An arginine, with its long, greasy stem and positively charged tip, sat on a strand of our target and offered a binder two kinds of chemistry at once. The target was methionine–tRNA ligase, possibly just one domain of it, and the binder was a nanobody of 126 residues. Structures and effects on binding were all inferred by computation, and none was observed in an experiment.

Here is the target: MNFGDKMDINVKLEDFQKIDMRVGKIKEVKDIEGSKNLYHLIIDLGDKEYNSVAGIANAYKKEELIGKKVIVITNLEPRKIRGILSNCMILAAVDNDKISLLTIDKDLNVGSKIF

And here is the starting nanobody: QVQLVESGGGLVQPGGSLRLSCAASGSISSILRVGWYRQAPGKQRELVAHIIGRDFTKYADSVKGRFTISRDNAKNTVYLQMNSLKPEDTAVYYCNEGDTWLGLFIPPGEYEDASWGQGTQVTVSS

In silico complex, binder last:
């Protein structure tokens, strides 16, 4: 078996629609003990606050993250990372070693759905 | 049910090179993300390098320019090429596999349910 088994090059619309994505707002950014690269994010999604762990500390300072609106996948299976139950994932683009978080172009309310 | 097995460690002189291998010991459906960690006596396990798919690699500052992580899809193996080795690189080296869906750019060994093998010893000594 090869690494990165060939993925279907065409994704069915119904499979894409299983992913719940929303506009979230980062309310808090905490360091994680023992990690230089990870942040613990508290993200407001309108219905409640969610936890996310993200390896973006080399790309973003805390002050530029607080208040930032981001695109969030809300329905991934939760996982524990360094004692934190991460129950959503923020989205980013990457080019080599550069990371840029996805955000909304025109302002919309927290909880707005992504299609 | 899949475990990654580390190999390729050994004793080398300062300035020497080693190539570590991280290979699946059972059947796997996909390996999208692999991290290399190391642990020296009396120190915490630390991330050395990780690779996601074919496009994204990250290195600890202490190894940048000296170590290269790569993958060989035909052999289901991830390598860590270690050049210009220093005594400070002496450690047991571990590899770990995970998926990318549970967190943005999180190396696999950061998950609490990560499993750890026996590792491979690298000793850099004159």
């Amino acid at each position: 078996m090869n690494f990165g088994d060939k993925m279907d090059i065409n994704v069915k619309l119904e499979d894409f629609q299983k992913i719940d994505m929303r506009v979230g707002k980062i309310k808090e950014v905490k360091d994680i003990e023992g990690s230089k690269n990870l942040y613990h994010l508290i993200i407001d999604l309108g219905d409640k606050e969610y936890n996310s762990v993200a390896g973006i500390a080399n790309a973003y300072k805390k002050e530029e993250l607080i208040g930032k609106k981001v695109i969030v996948i809300t329905n991934l299976e939760p996982r524990k990372i360094r004692g934190i139950l991460s129950n959503c994932m923020i989205l980013a683009a990457v080019d080599n070693d550069k990371i840029s978080l996805l955000t909304i172009d025109k302002d919309l309310n927290v909880g707005s759905k992504i299609f | 049910q899949v475990q990654l097995v580390e190999s390729g460690g050994g004793l080398v002189q300062p300035g020497g090179s080693l190539r570590l291998s991280c290979a699946a010991s059972g059947s796997i459906s996909s390996i999208l993300r692999v991290g290399w960690y190391r642990q020296a006596p009396g120190k915490q396990r630390e991330l050395v390098a990780h690779i996601i798919g074919r496009d994204f690699t990250k290195y600890a500052d202490s190894v940048k320019g000296r170590f290269t992580i790569s993958r060989d899809n035909a052999k289901n193996t991830v390598y860590l090429q270690m050049n210009s080795l220093k005594p400070e690189d002496t450690a047991v080296y571990y590899c770990n596999e995970g998926d990318t869906w549970l967190g943005l750019f999180i190396p696999p060994g950061e998950y609490e349910d990560a499993s750890w093998g026996q590792g491979t010893q690298v000793t850099v000594s004159s």

I number residues sequentially along each chain, without an antibody numbering scheme. Our arginine was the target's Arg79. At the outset, the binder's Leu102 and Tyr111 lay against it, and Asp113 paired with its charge. All of these belonged to CDR3, which made most of the interface. The same loop placed Leu104 and Phe105 on a hydrophobic patch around the target's Ala92, and CDR2 added Phe56 against the target's Val94. A script chose the mutations, each time working from the best design so far.

We began in CDR3 with E110Y, a variant to drop, since it was predicted to bind worse. The binder's Glu110 had rested against the target's Leu38 and formed a salt bridge with Arg82. With tyrosine, the complex could not be modelled reliably. A neutral ring cannot form that salt bridge, which may have been the cost.

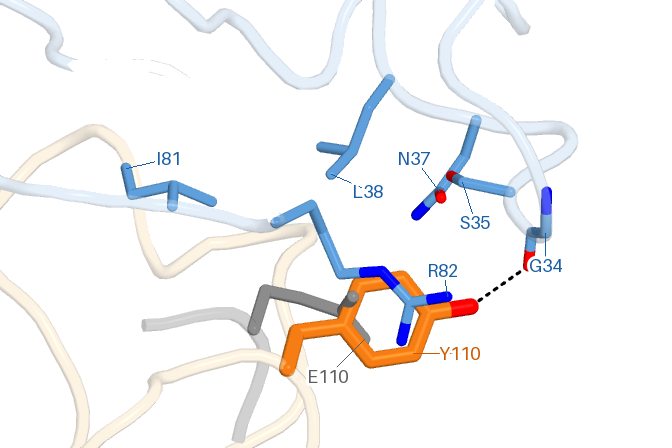
The E110Y site, with the old side chain in gray, the new one in orange and target residues, including Leu38 and Arg82, in blue. In every panel, a dashed line is a polar contact in that particular model; the discussion ignores those that don't recur across predictions.

L102G and Y111D, made together, weakened predicted binding. The binder's Leu102 had leaned on the target's Arg79, and Tyr111 on both Arg79 and Ile81. Glycine has no side chain and aspartate is short and charged, so the pair probably stripped nonpolar cover from that strand. No dependable binding position emerged, and this step could not divide the blame.

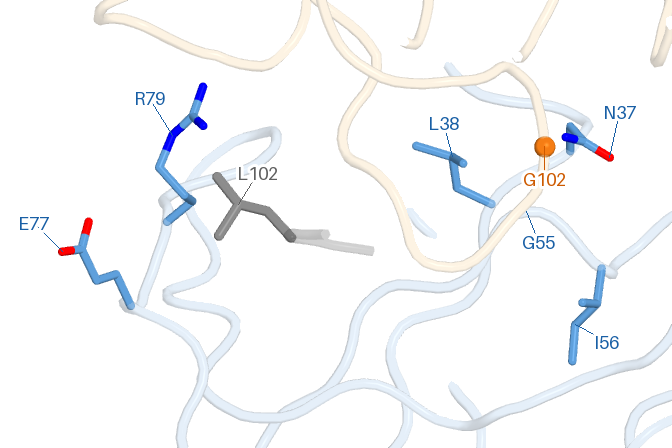
L102G, laid onto the earlier design's pose, with target residues including Glu77 and Arg79.

I31V, in CDR1, rendered the binder less potent in the prediction. Its Ile31 had only grazed the target's Gly4, yet trimming a methyl group left the binding position uncertain. The contacts did not explain this result.

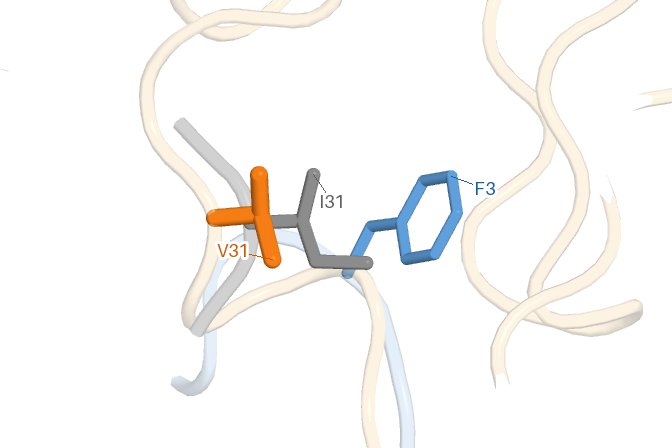
I31V, laid onto the earlier design's pose, with the target's Phe3.

The L102T variant was a keeper, expected to bind better, and it became the best design so far. Where leucine had simply rested on the target's Arg79, threonine held that contact, added Ser86 and hydrogen-bonded to the backbone of Glu77. A compact, branched side chain with a hydroxyl apparently suited this partly polar corner. Elsewhere, the binder's Ile106 picked up the target's Ala54, while Leu104 let go of Ile56.

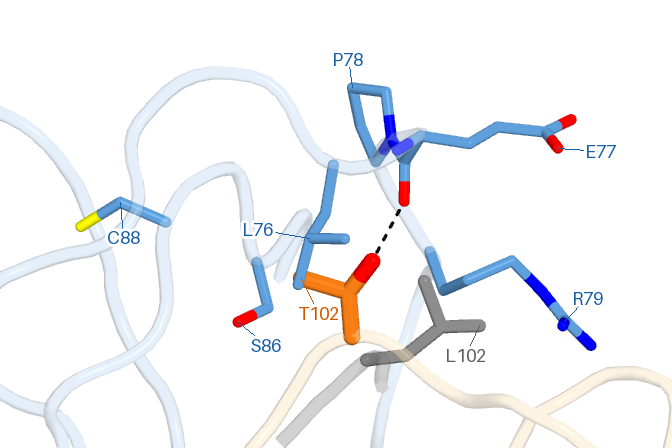
L102T, with target residues including Glu77, Arg79 and Ser86.

L32N with I106V strengthened computed binding, and both were carried forward. In CDR1, the binder's Leu32 had touched the target's Phe3, whereas asparagine found no lasting partner. In CDR3, valine met the same target residues as isoleucine had, Val53, Ala54 and Ile81, so the smaller side chain seemed sufficient for this hydrophobic spot. The contacts gave no clear reason for the gain, and neither mutation can take the credit alone.

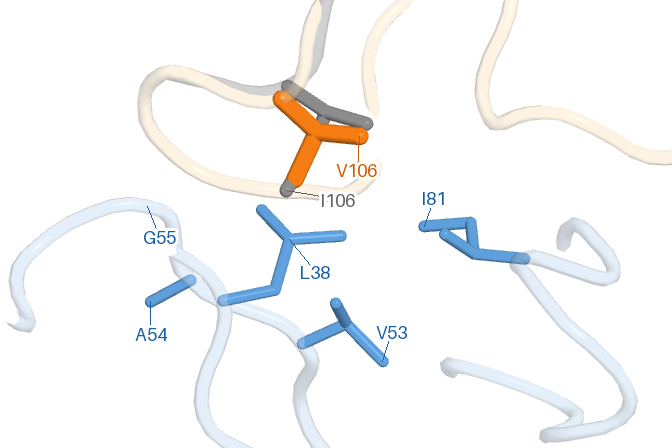
I106V, with target residues including Val53, Ala54 and Ile81.

Y111D, now on its own, left the binder far less potent by prediction. Its tyrosine had lain across the target's Arg79 and Ile81. The aspartate formed a salt bridge with Arg79, which sounds attractive, but gave up that packing. The binder's Glu110 also lost the target's Leu38, although Leu104 gained Ala54. I infer that covering the arginine's stem and the nearby isoleucine was worth more than another charge pair, which also fits the earlier double mutant.

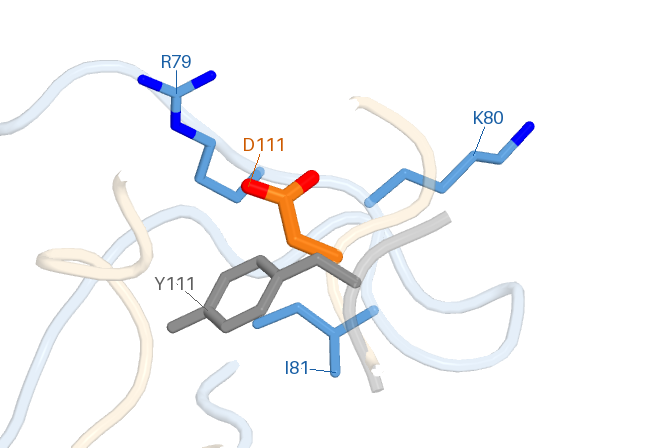
Y111D, with the target's Arg79, Lys80 and Ile81.

The variant combining F105Y and E112R was dropped, with much worse predicted binding. The binder's Phe105 had sat among the target's Gly55, Ile56, Ala92, Val94 and Ile99. Glu112 had lain along the target's Lys80, pairing backbone to backbone, and had hydrogen-bonded to the backbone of Gly83. The variant had no trustworthy placement. A hydroxyl pushed into the hydrophobic patch could have done the harm, as could a positive charge beside the lysine.

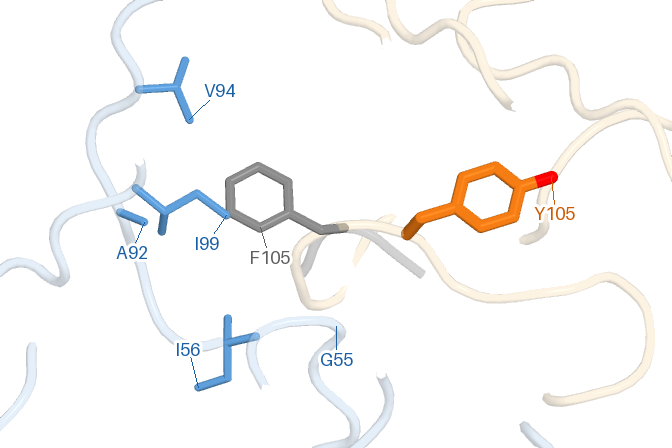
F105Y, laid onto the earlier design's pose, with target residues including Ala92, Val94 and Ile99.

T102I with E112D improved modelled binding and gave us a new best design so far. At the binder's position 102, isoleucine gave up threonine's hydrogen bonds and its contact with the target's Ser86, but spread over Leu76, Pro78 and Cys88 while keeping Arg79 and Asn87. Asp112 preserved the glutamate's interactions and added a hydrogen bond to the backbone of the target's Arg82. Broader packing or the shorter acid may have helped. Either way, the threonine hydroxyl was evidently dispensable in this combination.

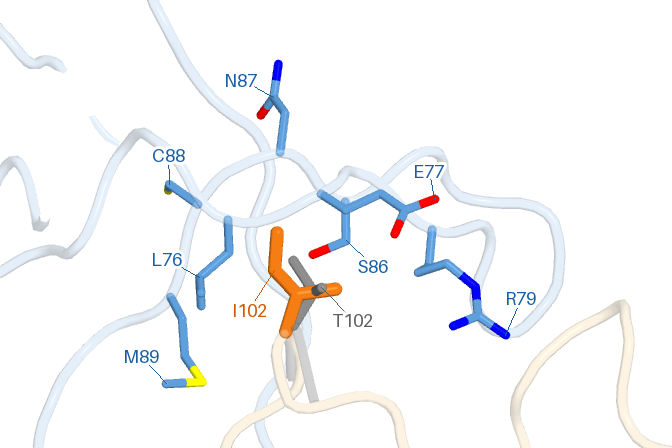
T102I, with target residues including Leu76, Arg79, Asn87 and Cys88.

P107F was computed to make the binder far less potent. Its Pro107, in CDR3, had only brushed the target's Leu38, and with phenylalanine no reliable complex was found. So light a contact explains little. Proline restricts the backbone, so it may have been holding the loop in shape, or the larger ring may have lacked room.

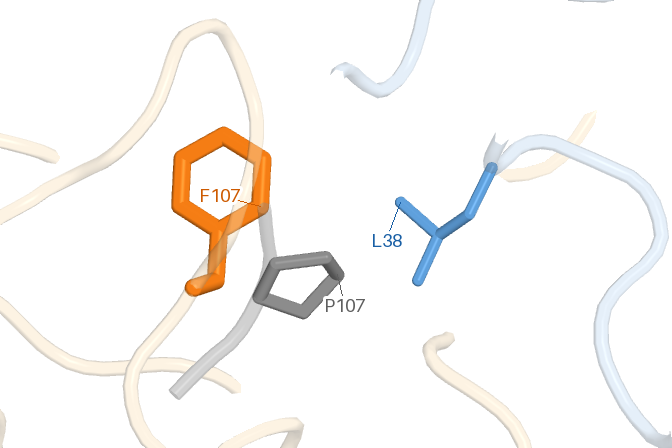
P107F, with the target's Leu38.

The F105T variant was kept, as it was predicted to bind better. The binder surrendered phenylalanine's packing around the target's Ala92, Val94 and Ile99, and threonine hydrogen-bonded to the backbone of Gly55. CDR2 adjusted as well: the binder's Asp55 gained a backbone pairing with the target's Asn96, while Lys58 lost its bond to Gly55. Perhaps a small, neutral hydrogen-bonding group let both loops settle more comfortably. Notice that the side chain touching more of the target was not the one favored.

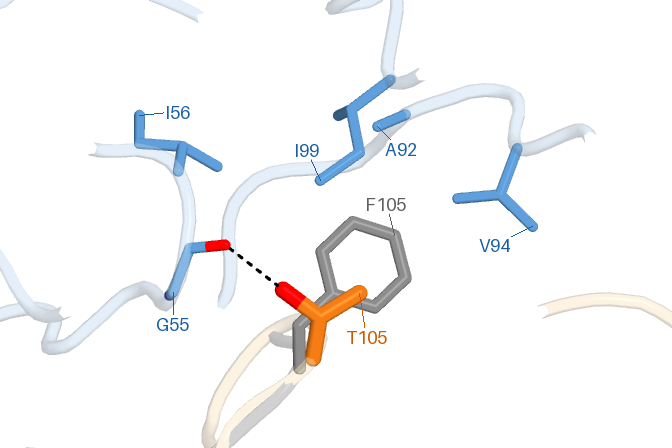
F105T, with target residues including Gly55, Val94 and Ile99.

V106Y sharply weakened predicted binding. The binder's valine had nestled among the target's Leu38, Val53, Ala54 and Ile81, and the tyrosine variant could not be placed with confidence. Since isoleucine and valine had both been accommodated, the likeliest reading is that this hollow had too little room for an aromatic ring.

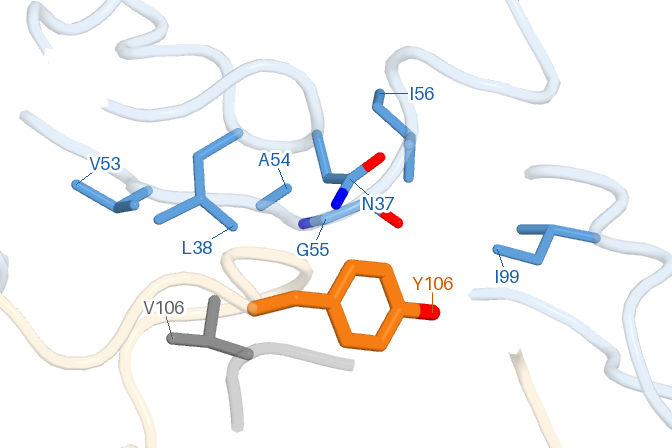
V106Y, laid onto the earlier design's pose, with target residues including Leu38, Val53 and Ala54.

T57Q and E110V together rendered the binder much less potent, according to the prediction. In CDR2, its Thr57 had paired backbones with the target's Asn96. Glu110 had touched the target's Leu38 and held Arg82 through packing, a backbone hydrogen bond and a salt bridge. The modelled complex became unreliable. Losing the acid is a plausible cause, as with E110Y, but the glutamine may also have disturbed CDR2.

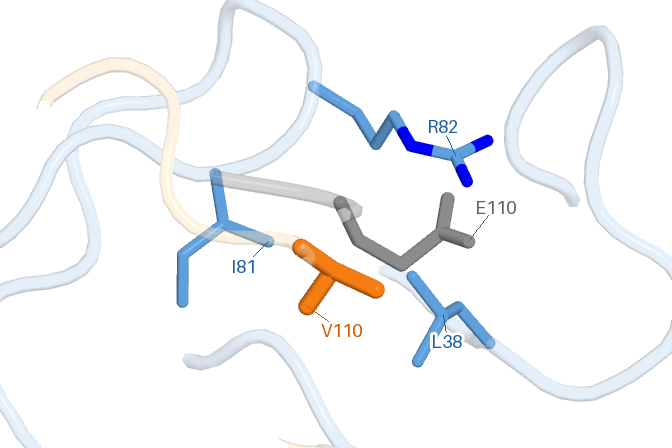
E110V, with the target's Leu38, Ile81 and Arg82.

The variant with W101M and I102Y was set aside, being expected to bind worse. The binder's Trp101 had just skimmed the target's Leu76 and Met89, and methionine skimmed only Met89. Next door, Ile102 had fitted against the target's Leu76, Pro78, Arg79, Ser86, Asn87 and Cys88, of which tyrosine retained Arg79 alone. That suggests a poor fit for the ring, although the two mutations were never separated.

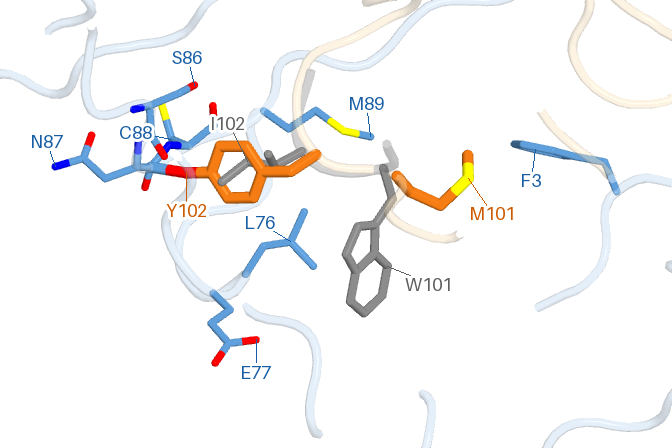
I102Y and W101M, with target residues including Leu76, Ser86, Cys88 and Met89.

F56G greatly weakened computed binding. This CDR2 phenylalanine had covered the target's Val94 and Ile99, whereas glycine made only glancing contact with Val94 and Asn96. The binder's Asp55 also lost its backbone pairing with Asn96. Its Ile52 moved onto Val94 and its Asp99 formed a salt bridge with the target's Arg79, but these did not compensate. The ring probably both buried hydrophobic surface and steadied the loop.

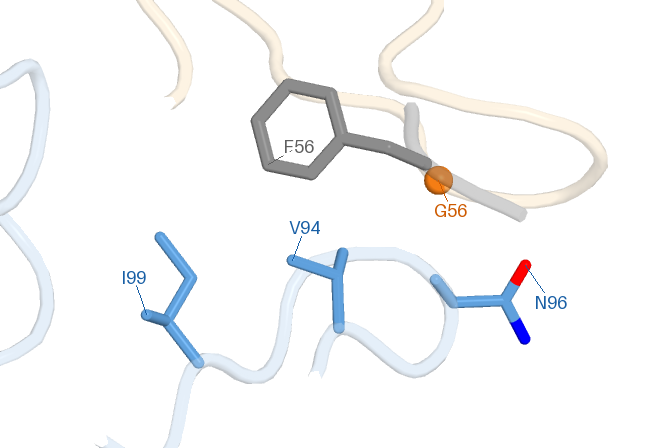
F56G, with the target's Val94, Asn96 and Ile99.

T105D made the binder far less potent in the modelling. Threonine's hydrogen bond to the backbone of the target's Gly55 disappeared, and aspartate hardly reached Gly55 or Ile99. The binder's Asp55 lost the target's Asn96, and Phe56 lost Ile99. New contacts, from the binder's Lys64 to the target's Asp97 and from Leu104 to Val53 and Ala54, were not enough. A carboxylate cannot donate a hydrogen bond as threonine does, and its charge was probably unwelcome beside a patch that had accepted phenylalanine.

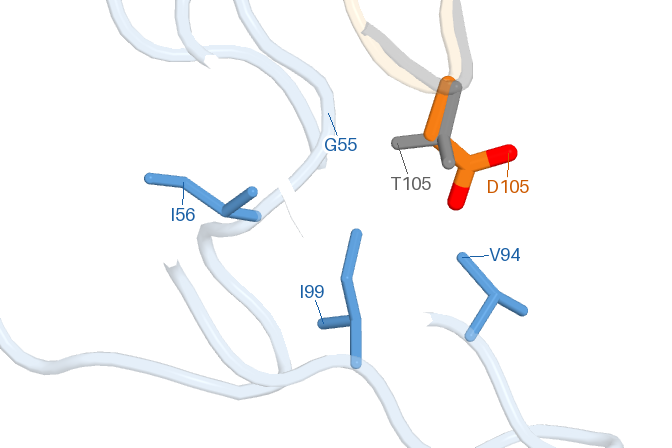
T105D, with the target's Gly55, Ile56, Val94 and Ile99.

The best design overall was therefore the one reached with F105T. It carried L32N, L102I, F105T, I106V and E112D, had a confidently modelled interface, and was predicted to bind far better than the start.

Here is its sequence: QVQLVESGGGLVQPGGSLRLSCAASGSISSINRVGWYRQAPGKQRELVAHIIGRDFTKYADSVKGRFTISRDNAKNTVYLQMNSLKPEDTAVYYCNEGDTWIGLTVPPGEYDDASWGQGTQVTVSS

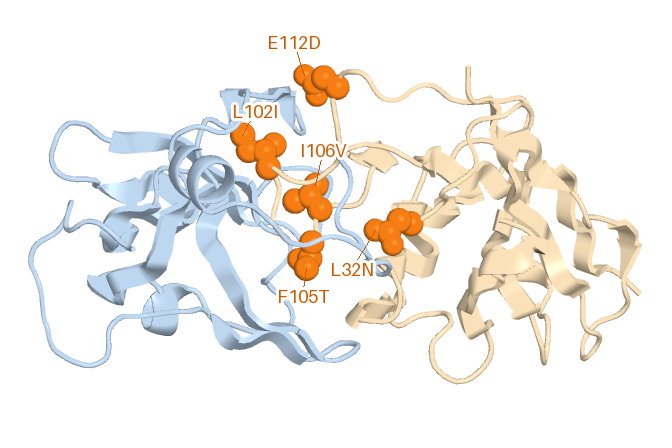
The final complex, with the target in pale blue, the binder in pale orange and side chains that differ from the start as orange spheres.

So what did this target want? Around its Arg79, the predictions favored nonpolar cover, with a compact, branched residue such as isoleucine at the binder's 102 and tyrosine at 111. They favored acids facing the target's basic stretch: Glu110 at Arg82, Asp112 along Lys80 and, though it was never varied, Asp113 at Arg79. On the hydrophobic surface, they favored a small aliphatic residue at the binder's 106 and phenylalanine at 56, alongside the unchanged Leu104. At 105 they preferred a small, neutral hydrogen-bond donor for the target's Gly55, accompanied by backbone pairing between CDR2 and the target's Asn96.

The predictions argued against tyrosine at the binder's 106, aspartate at 105 or 111, and removing the ring at 56 or the acid at 110. Less cleanly, they argued against tyrosine at 102 or 105 and arginine at 112. They also favored leaving the binder's Pro107 and Ile31 alone, however little those residues appeared to touch.